The target is a DUF5615 domain-containing protein from the Bacteroidota/Chlorobiota group.

Target sequence: MKIVADESVDYEIVTSLRKNDYIVLAIDELMKSADDERVLNFALQENSMLITEDKDFGELVYRLKKAHLGIVLIRLSGLDSKSKSEIVIKSFKENFEIMKNSFSVISPNLTRIKK

Its site centres on the strand from Leu110 to Lys114, flanked by Phe103, Val105 and the helices bearing Lys55 and Asn95. The binder, a 67-residue miniprotein, pairs its second strand with that target strand and lays a proline-rich loop alongside.

Starting binder: QNRVIIKMKNFTPEERTLSQEIYLENNPIFYGGEPPPIDPDDIFIFTDEKEANKFLKLLKKKLKKLQ

Computed backbone of the complex, before any changes:
């Protein structure tokens, strides 16, 4: 399963996931002016989880109950890029299978998973 | 440093309600309208035992206040 990173995701996170053998499709590299629904549909087409730092995206998906293969909202604002990346990598290594087909929120000390 | 998984299905409805309160104190509402209630299928995964114990201690404290 691949990962789609929307434009809100700190690029250090994308780089770190790639270094840890995850296949990451970064929207900044692939599409111009993509809206949230187009990004979500692309992730579904590419058999991918979607990662985002944009809470509005996560709210749209949750409220509208759009089909997805997993959504991960990264809520690590206030941390530097290296710290964010370390937390995300650790969570992905430990929780990737649990986060599939779920809405997950990564915070510094807690990942909440809504099945 | 091993993660600690707390499954909401192992809590009472009252414990799930209080768990939502604890979560929201540290994680403002992002879902428009009223926050979604914690479902029995929901899971909290703490980065280590220290963080999990902080949560459980606070949950126990909130339960005592209801007596």
């Amino acid at each position: 399963m691949k990962i789609v990173a929307d434009e809100s995701v700190d690029y250090e996170i994308v780089t770190s996931l790639r270094k840890n053998d995850y296949i990451v499709l970064a929207i900044d590299e692939l599409m111009k002016s993509a809206d949230d629904e187009r990004v979500l549909n692309f992730a579904l087409q590419e058999n991918s989880m979607l990662i985002t730092e944009d809470k509005d995206f996560g709210e749209l998906v949750y409220r509208l109950k759009k089909a997805h293969l997993g959504i991960v909202l990264i809520r690590l604002s206030g941390l530097d890029s290296k710290s964010k990346s370390e937390i995300v990598i650790k969570s992905f290594k430990e929780n990737f299978e649990i986060m599939k087909n779920s809405f997950s929120v990564i915070s510094p000390n807690l990942t909440r998973i809504k099945k | 440093q091993n993660r600690v998984i707390i499954k909401m299905k192992n809590f009472t409805p009252e414990e799930r309600t209080l768990s939502q309160e604890i979560y929201l104190e540290n994680n403002p509402i992002f879902y428009g309208g009223e926050p979604p209630p914690i479902d029995p299928d929901d899971i909290f995964i703490f980065t280590d035992e220290k963080e999990a114990n902080k949560f459980l201690k606070l949950l126990k404290k909130k339960l005592k206040k209801l007596q």

All complexes here are modelled, and every outcome is a prediction drawn from them. Each candidate is built on, and compared with, the best design so far, called the incumbent.

The Y23N change is predicted to hurt binding severely. Tyr23, in the binder's first helix, lies against target Leu110 and Arg112, which asparagine hardly reaches. Binder Gln20 also loses its hydrogen bond to Arg112. The large ring probably supplies nonpolar cover that a short amide cannot.

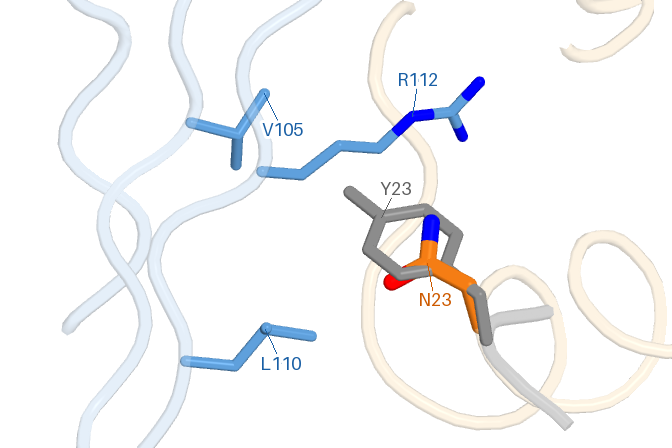
Y23N near target Val105, Leu110 and Arg112, with the old side chain gray, the new one orange and target residues blue. Here and below, any dashes link polar atoms that lie close in one sampled model; the text counts only contacts that most of the models share.

It would seem that F30L leaves predicted affinity about where it was. Both side chains at this loop position only graze target Lys55 and Arg75, so there is apparently little to lose.

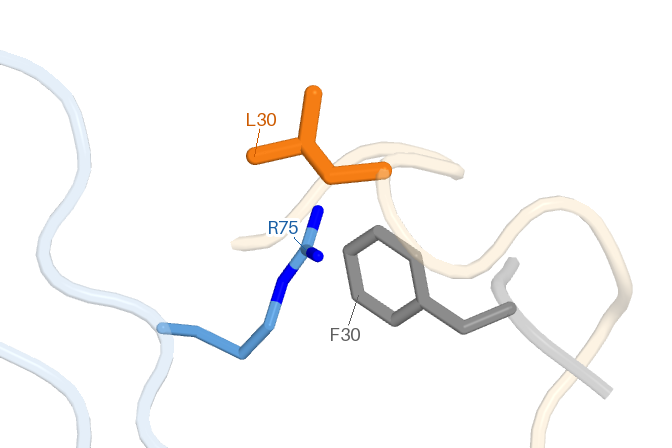
F30L near target Arg75, with the old binder laid onto the new pose.

The computed affinity of the I5M variant comes out about even with the incumbent's. Ile5, in the binder's first strand, has no stable contact with the target, and the longer methionine merely brushes target Ile98.

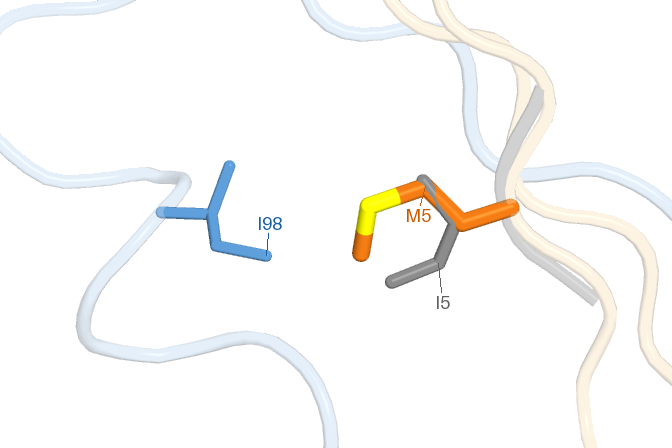
I5M near target Ile98.

The D41N change is predicted to be neutral. Binder Asp41 rests against target Lys115, whereas the uncharged amide only skims it and Ile113. New contacts from binder Pro35 to target Phe103 and Val105, and a hydrogen bond from binder Pro36's backbone to target Arg112, may compensate.

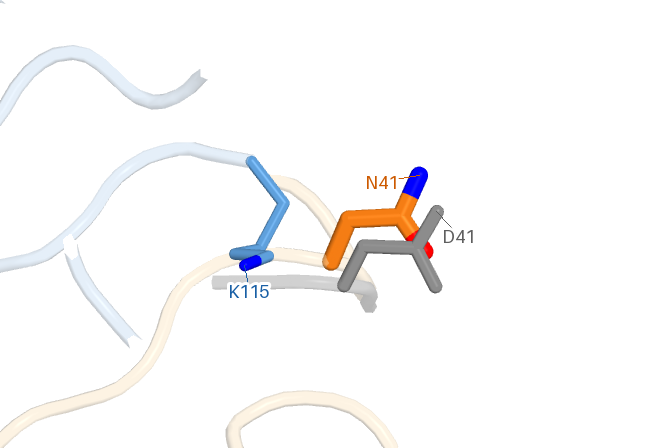
D41N beside target Lys115.

F44S appears to leave modelled affinity much the same. Phe44, in the pairing strand, covers target Leu110 and Arg112, while serine hydrogen-bonds to Arg112 instead. Binder Asp42 loses its salt bridge to that arginine, but the loop gains contacts with target Gly58, Glu59 and Arg75, perhaps balancing the losses.

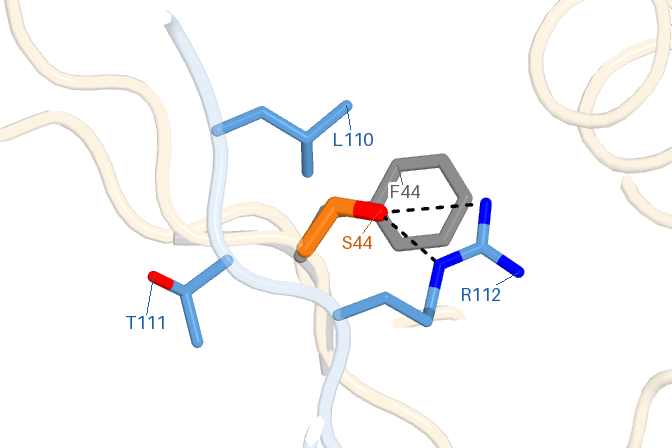
F44S opposite target Leu110, Thr111 and Arg112.

Set against the incumbent, D42S falls behind in predicted affinity. Binder Asp42 forms salt bridges with target Arg112 and Lys114, and serine keeps neither. The loop gains some contacts and loses others, but the likeliest cause is the removal of a carboxylate from between two positive charges.

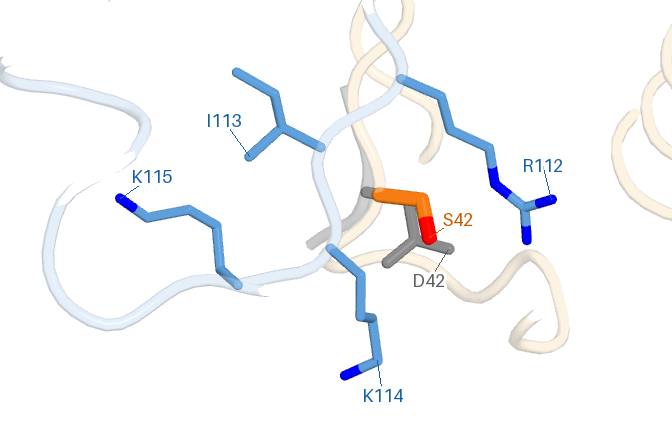
D42S beside target Arg112, Ile113, Lys114 and Lys115.

The I45Y change is expected to hurt binding badly. Binder Ile45 pairs its backbone with target Thr111 and fits against Asn95 and Ile113. The variant cannot be placed reliably on the target, so its contacts are unknown, though tyrosine may simply be too bulky.

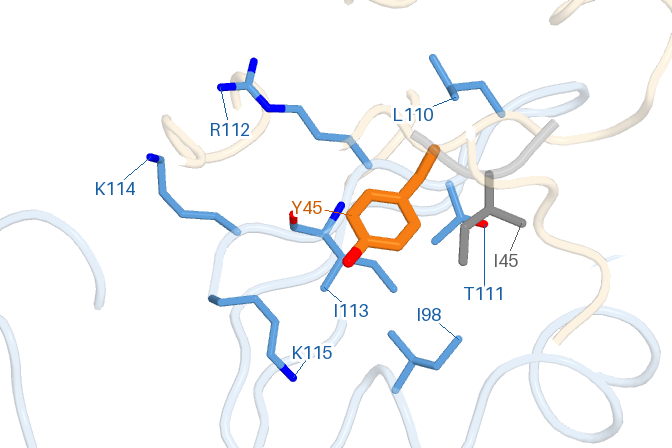
I45Y near target Ile98, Thr111 and Ile113, with the variant laid onto the earlier design's pose.

It would seem that R3H/D42Q leaves predicted affinity far lower. Binder Arg3 hydrogen-bonds to target Asn95 and the Glu94 backbone, and binder Asp42 holds the salt bridges just described. Histidine is shorter than arginine and glutamine lacks aspartate's charge, but no dependable pose emerges and the edits cannot be separated.

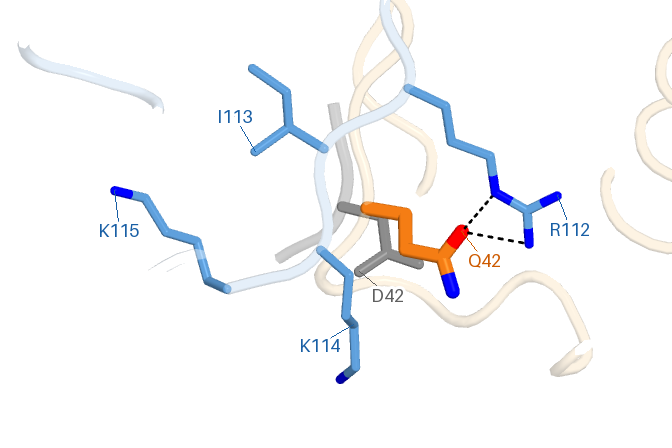
D42Q near target Arg112, Ile113, Lys114 and Lys115.

The I38V variant comes out ahead in computed affinity and becomes the incumbent. Binder Ile38 grazes target Arg112, and valine grazes both Arg112 and Lys114. Binder Pro36 gains a backbone hydrogen bond to Arg112, while binder Asp41 leaves target Lys115. The smaller side chain may help the loop settle, although that bond also appears with D41N, so the contacts do not fully explain the gain.

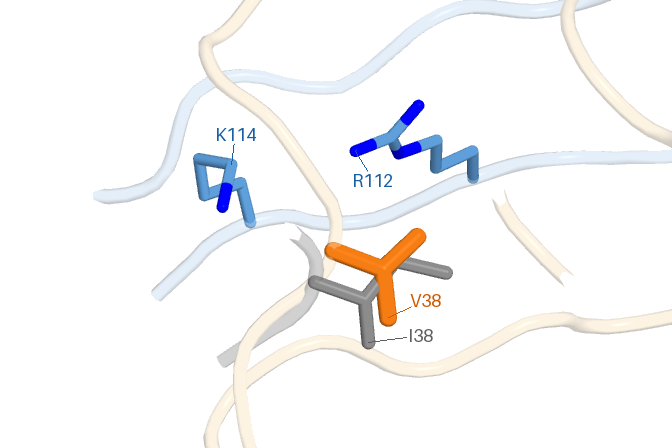
I38V near target Arg112 and Lys114.

The G32K/I45L change is predicted to hurt binding greatly. Binder Gly32 skims target Lys55 and Asp56, whereas lysine reaches Glu59. Leu45 keeps the backbone pairing and the contact with target Asn95, adding side-chain contact with Thr111 and Ile113. These contacts do not explain the drop. Losing a flexible glycine or a strand-favoring, β-branched isoleucine could each be responsible.

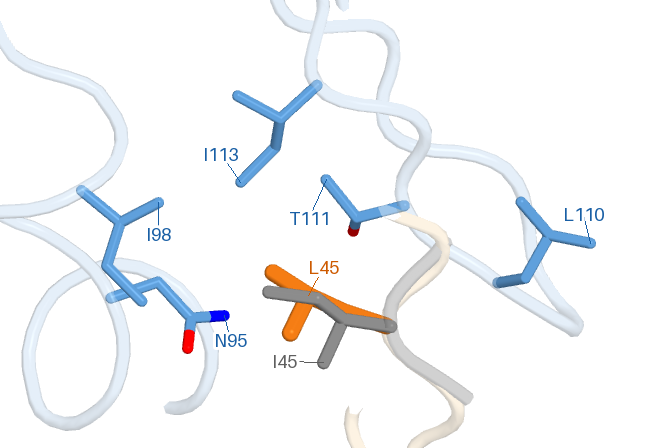
I45L among target Asn95, Ile98, Thr111 and Ile113.

N27D/F30M seems to leave predicted affinity unchanged. Binder position 27 trades a hydrogen bond to target Ser107 for a salt bridge with Arg75. Binder Phe30, which leans on target Lys55 in this incumbent, becomes a methionine that only brushes Lys55 and Leu73. Gains and losses may cancel.

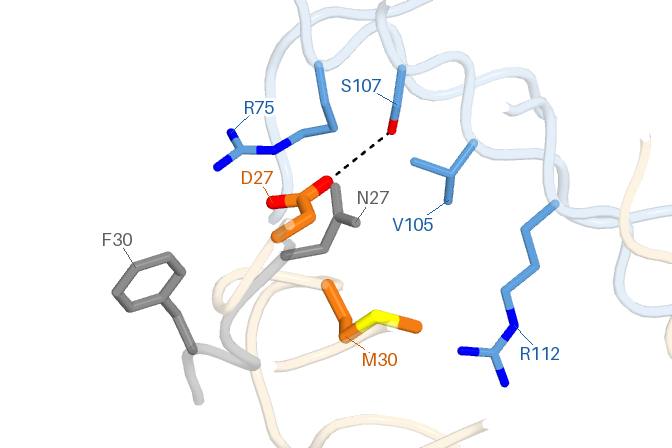
N27D/F30M near target Arg75, Val105 and Ser107, with the old binder laid onto the new pose.

In modelled affinity, D39T comes out level with the incumbent. A salt bridge from binder Asp39 to target Lys114 becomes a hydrogen bond, and nearby loop contacts shift. A neutral polar partner apparently suffices here, perhaps because binder Asp42 still pairs with that lysine.

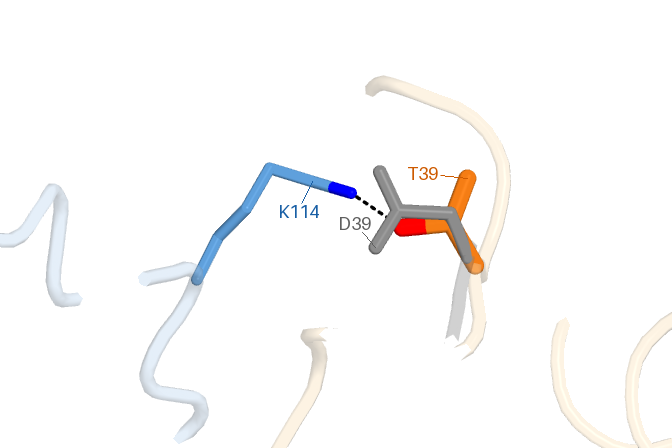
D39T beside target Lys114.

The Y31N/G32R change is neutral for predicted binding. The original residues only skirt target Asp56, with Gly32 also near Lys55, and neither replacement holds a lasting contact. This part of the loop seems to contribute little. Binder Gln20 loses its bond to target Arg112 with no evident cost.

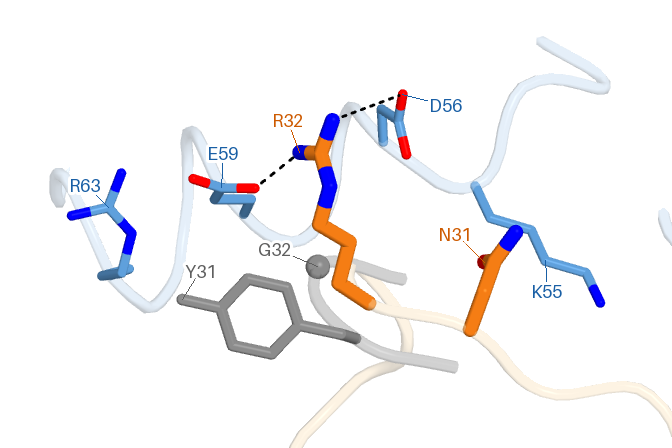
Y31N/G32R near target Lys55, Asp56, Glu59 and Arg63.

It would seem that P35Y leaves expected affinity where it was. Binder Pro35 sits against target Phe103, Val105 and Lys114. Tyrosine keeps the first two and exchanges Lys114 for Arg112, suggesting that this hydrophobic patch accepts a larger ring without rewarding it.

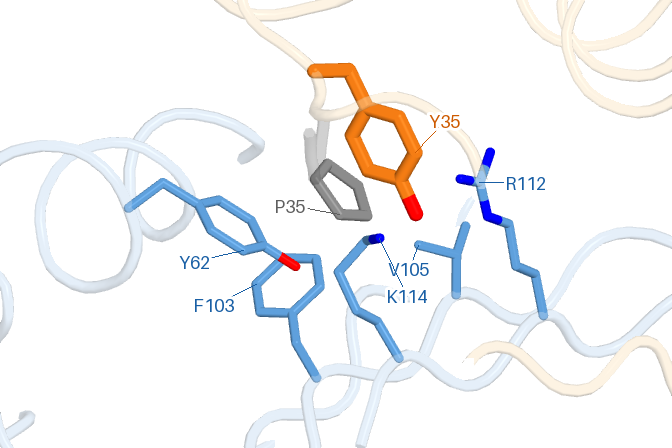
P35Y beside target Phe103, Val105, Arg112 and Lys114.

The predicted affinity of R3Y/V38L trails the incumbent's. Tyr3 lies against target Lys90 and Glu94 but lacks the arginine's hydrogen bonds. Leu38 presses more closely on target Arg112 than valine does, while the binder loses Asp42's salt bridge to Arg112 and Pro37's backbone bond to Lys114. Either edit could account for the decline.

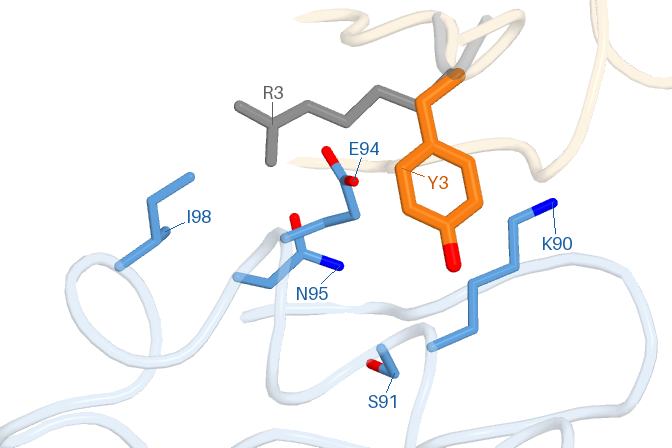
R3Y near target Lys90, Glu94 and Asn95.

The F44E change is predicted to hurt binding sharply. Glutamate still contacts target Leu110 and Arg112 and adds a salt bridge to the latter, but binder Asp42 and Pro36 lose their bonds to that arginine. Since F44S also loses the Asp42 bridge and is tolerated, the cost may lie in placing a negative charge against Leu110 and close to Asp42.

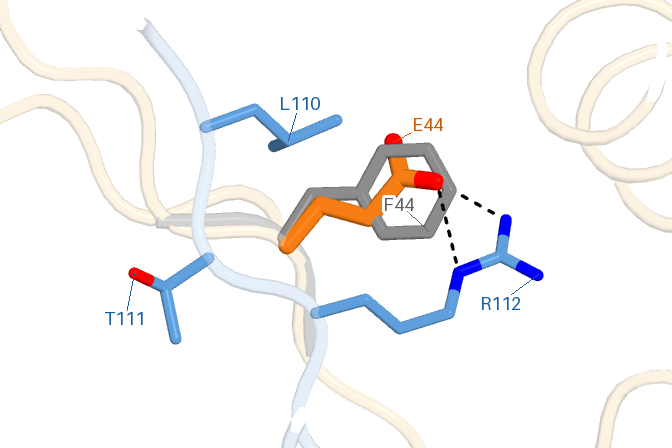
F44E opposite target Leu110, Thr111 and Arg112.

Q20N/P35V appears to leave predicted affinity higher, and this candidate becomes the incumbent. The shorter Asn20 gives up the hydrogen bond to target Arg112, and Val35 retains only target Phe103 among the proline's partners. Meanwhile, binder Phe30 moves from target Lys55 to Leu73 and Val105, and binder Ile29 takes up Lys55. This hydrophobic repacking may explain the gain, though neither edit can be credited alone.

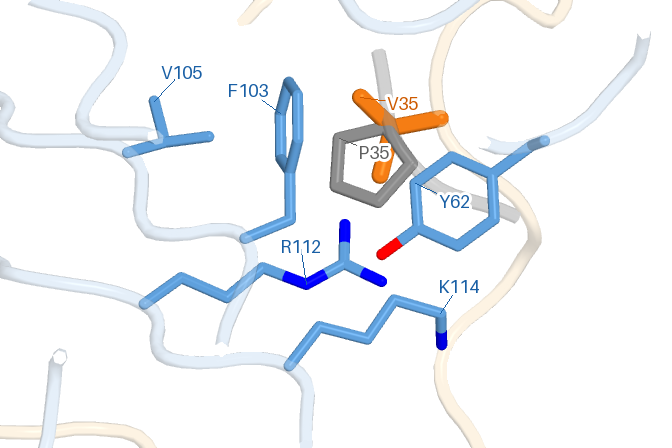
P35V near target Tyr62, Phe103, Val105, Arg112 and Lys114.

The best design overall thus carries Q20N/P35V/I38V. It is predicted to bind better than the starting design, with a confidently modelled interface.

Final binder: QNRVIIKMKNFTPEERTLSNEIYLENNPIFYGGEVPPVDPDDIFIFTDEKEANKFLKLLKKKLKKLQ

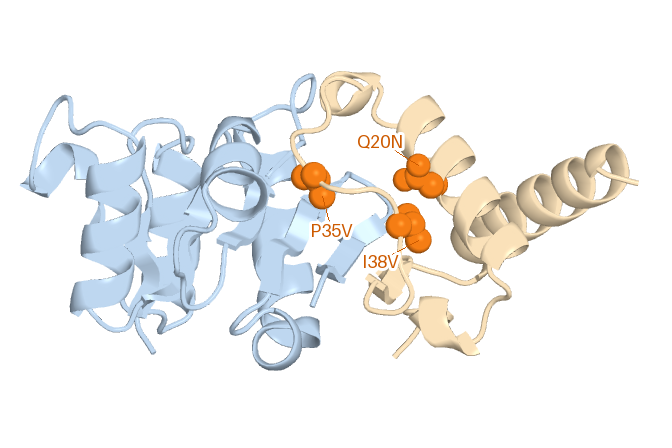
The final complex, with the target pale blue, the binder pale orange and the side chains that differ from the start as orange spheres.

The predictions favor a binder whose residues 43, 45 and 47 pair through their backbones with target Ile113, Thr111 and Asn109. Around that strand, they favor a large aromatic at binder position 23 over target Leu110 and Arg112, aspartate at 42 between target Arg112 and Lys114, and isoleucine at 45. Arginine at 3 also looks worth keeping, although it is never edited alone. In the loop, the preferred combination has valines at 35 and 38, with Phe30 against target Leu73 and Val105, while positions 31, 39 and 41 tolerate neutral polar replacements. The predictions argue against a short amide at 23, loss of the charge at 42, tyrosine at 45, and glutamate at 44, where phenylalanine or serine serves. An added contact or salt bridge is not in itself a sign of better predicted binding.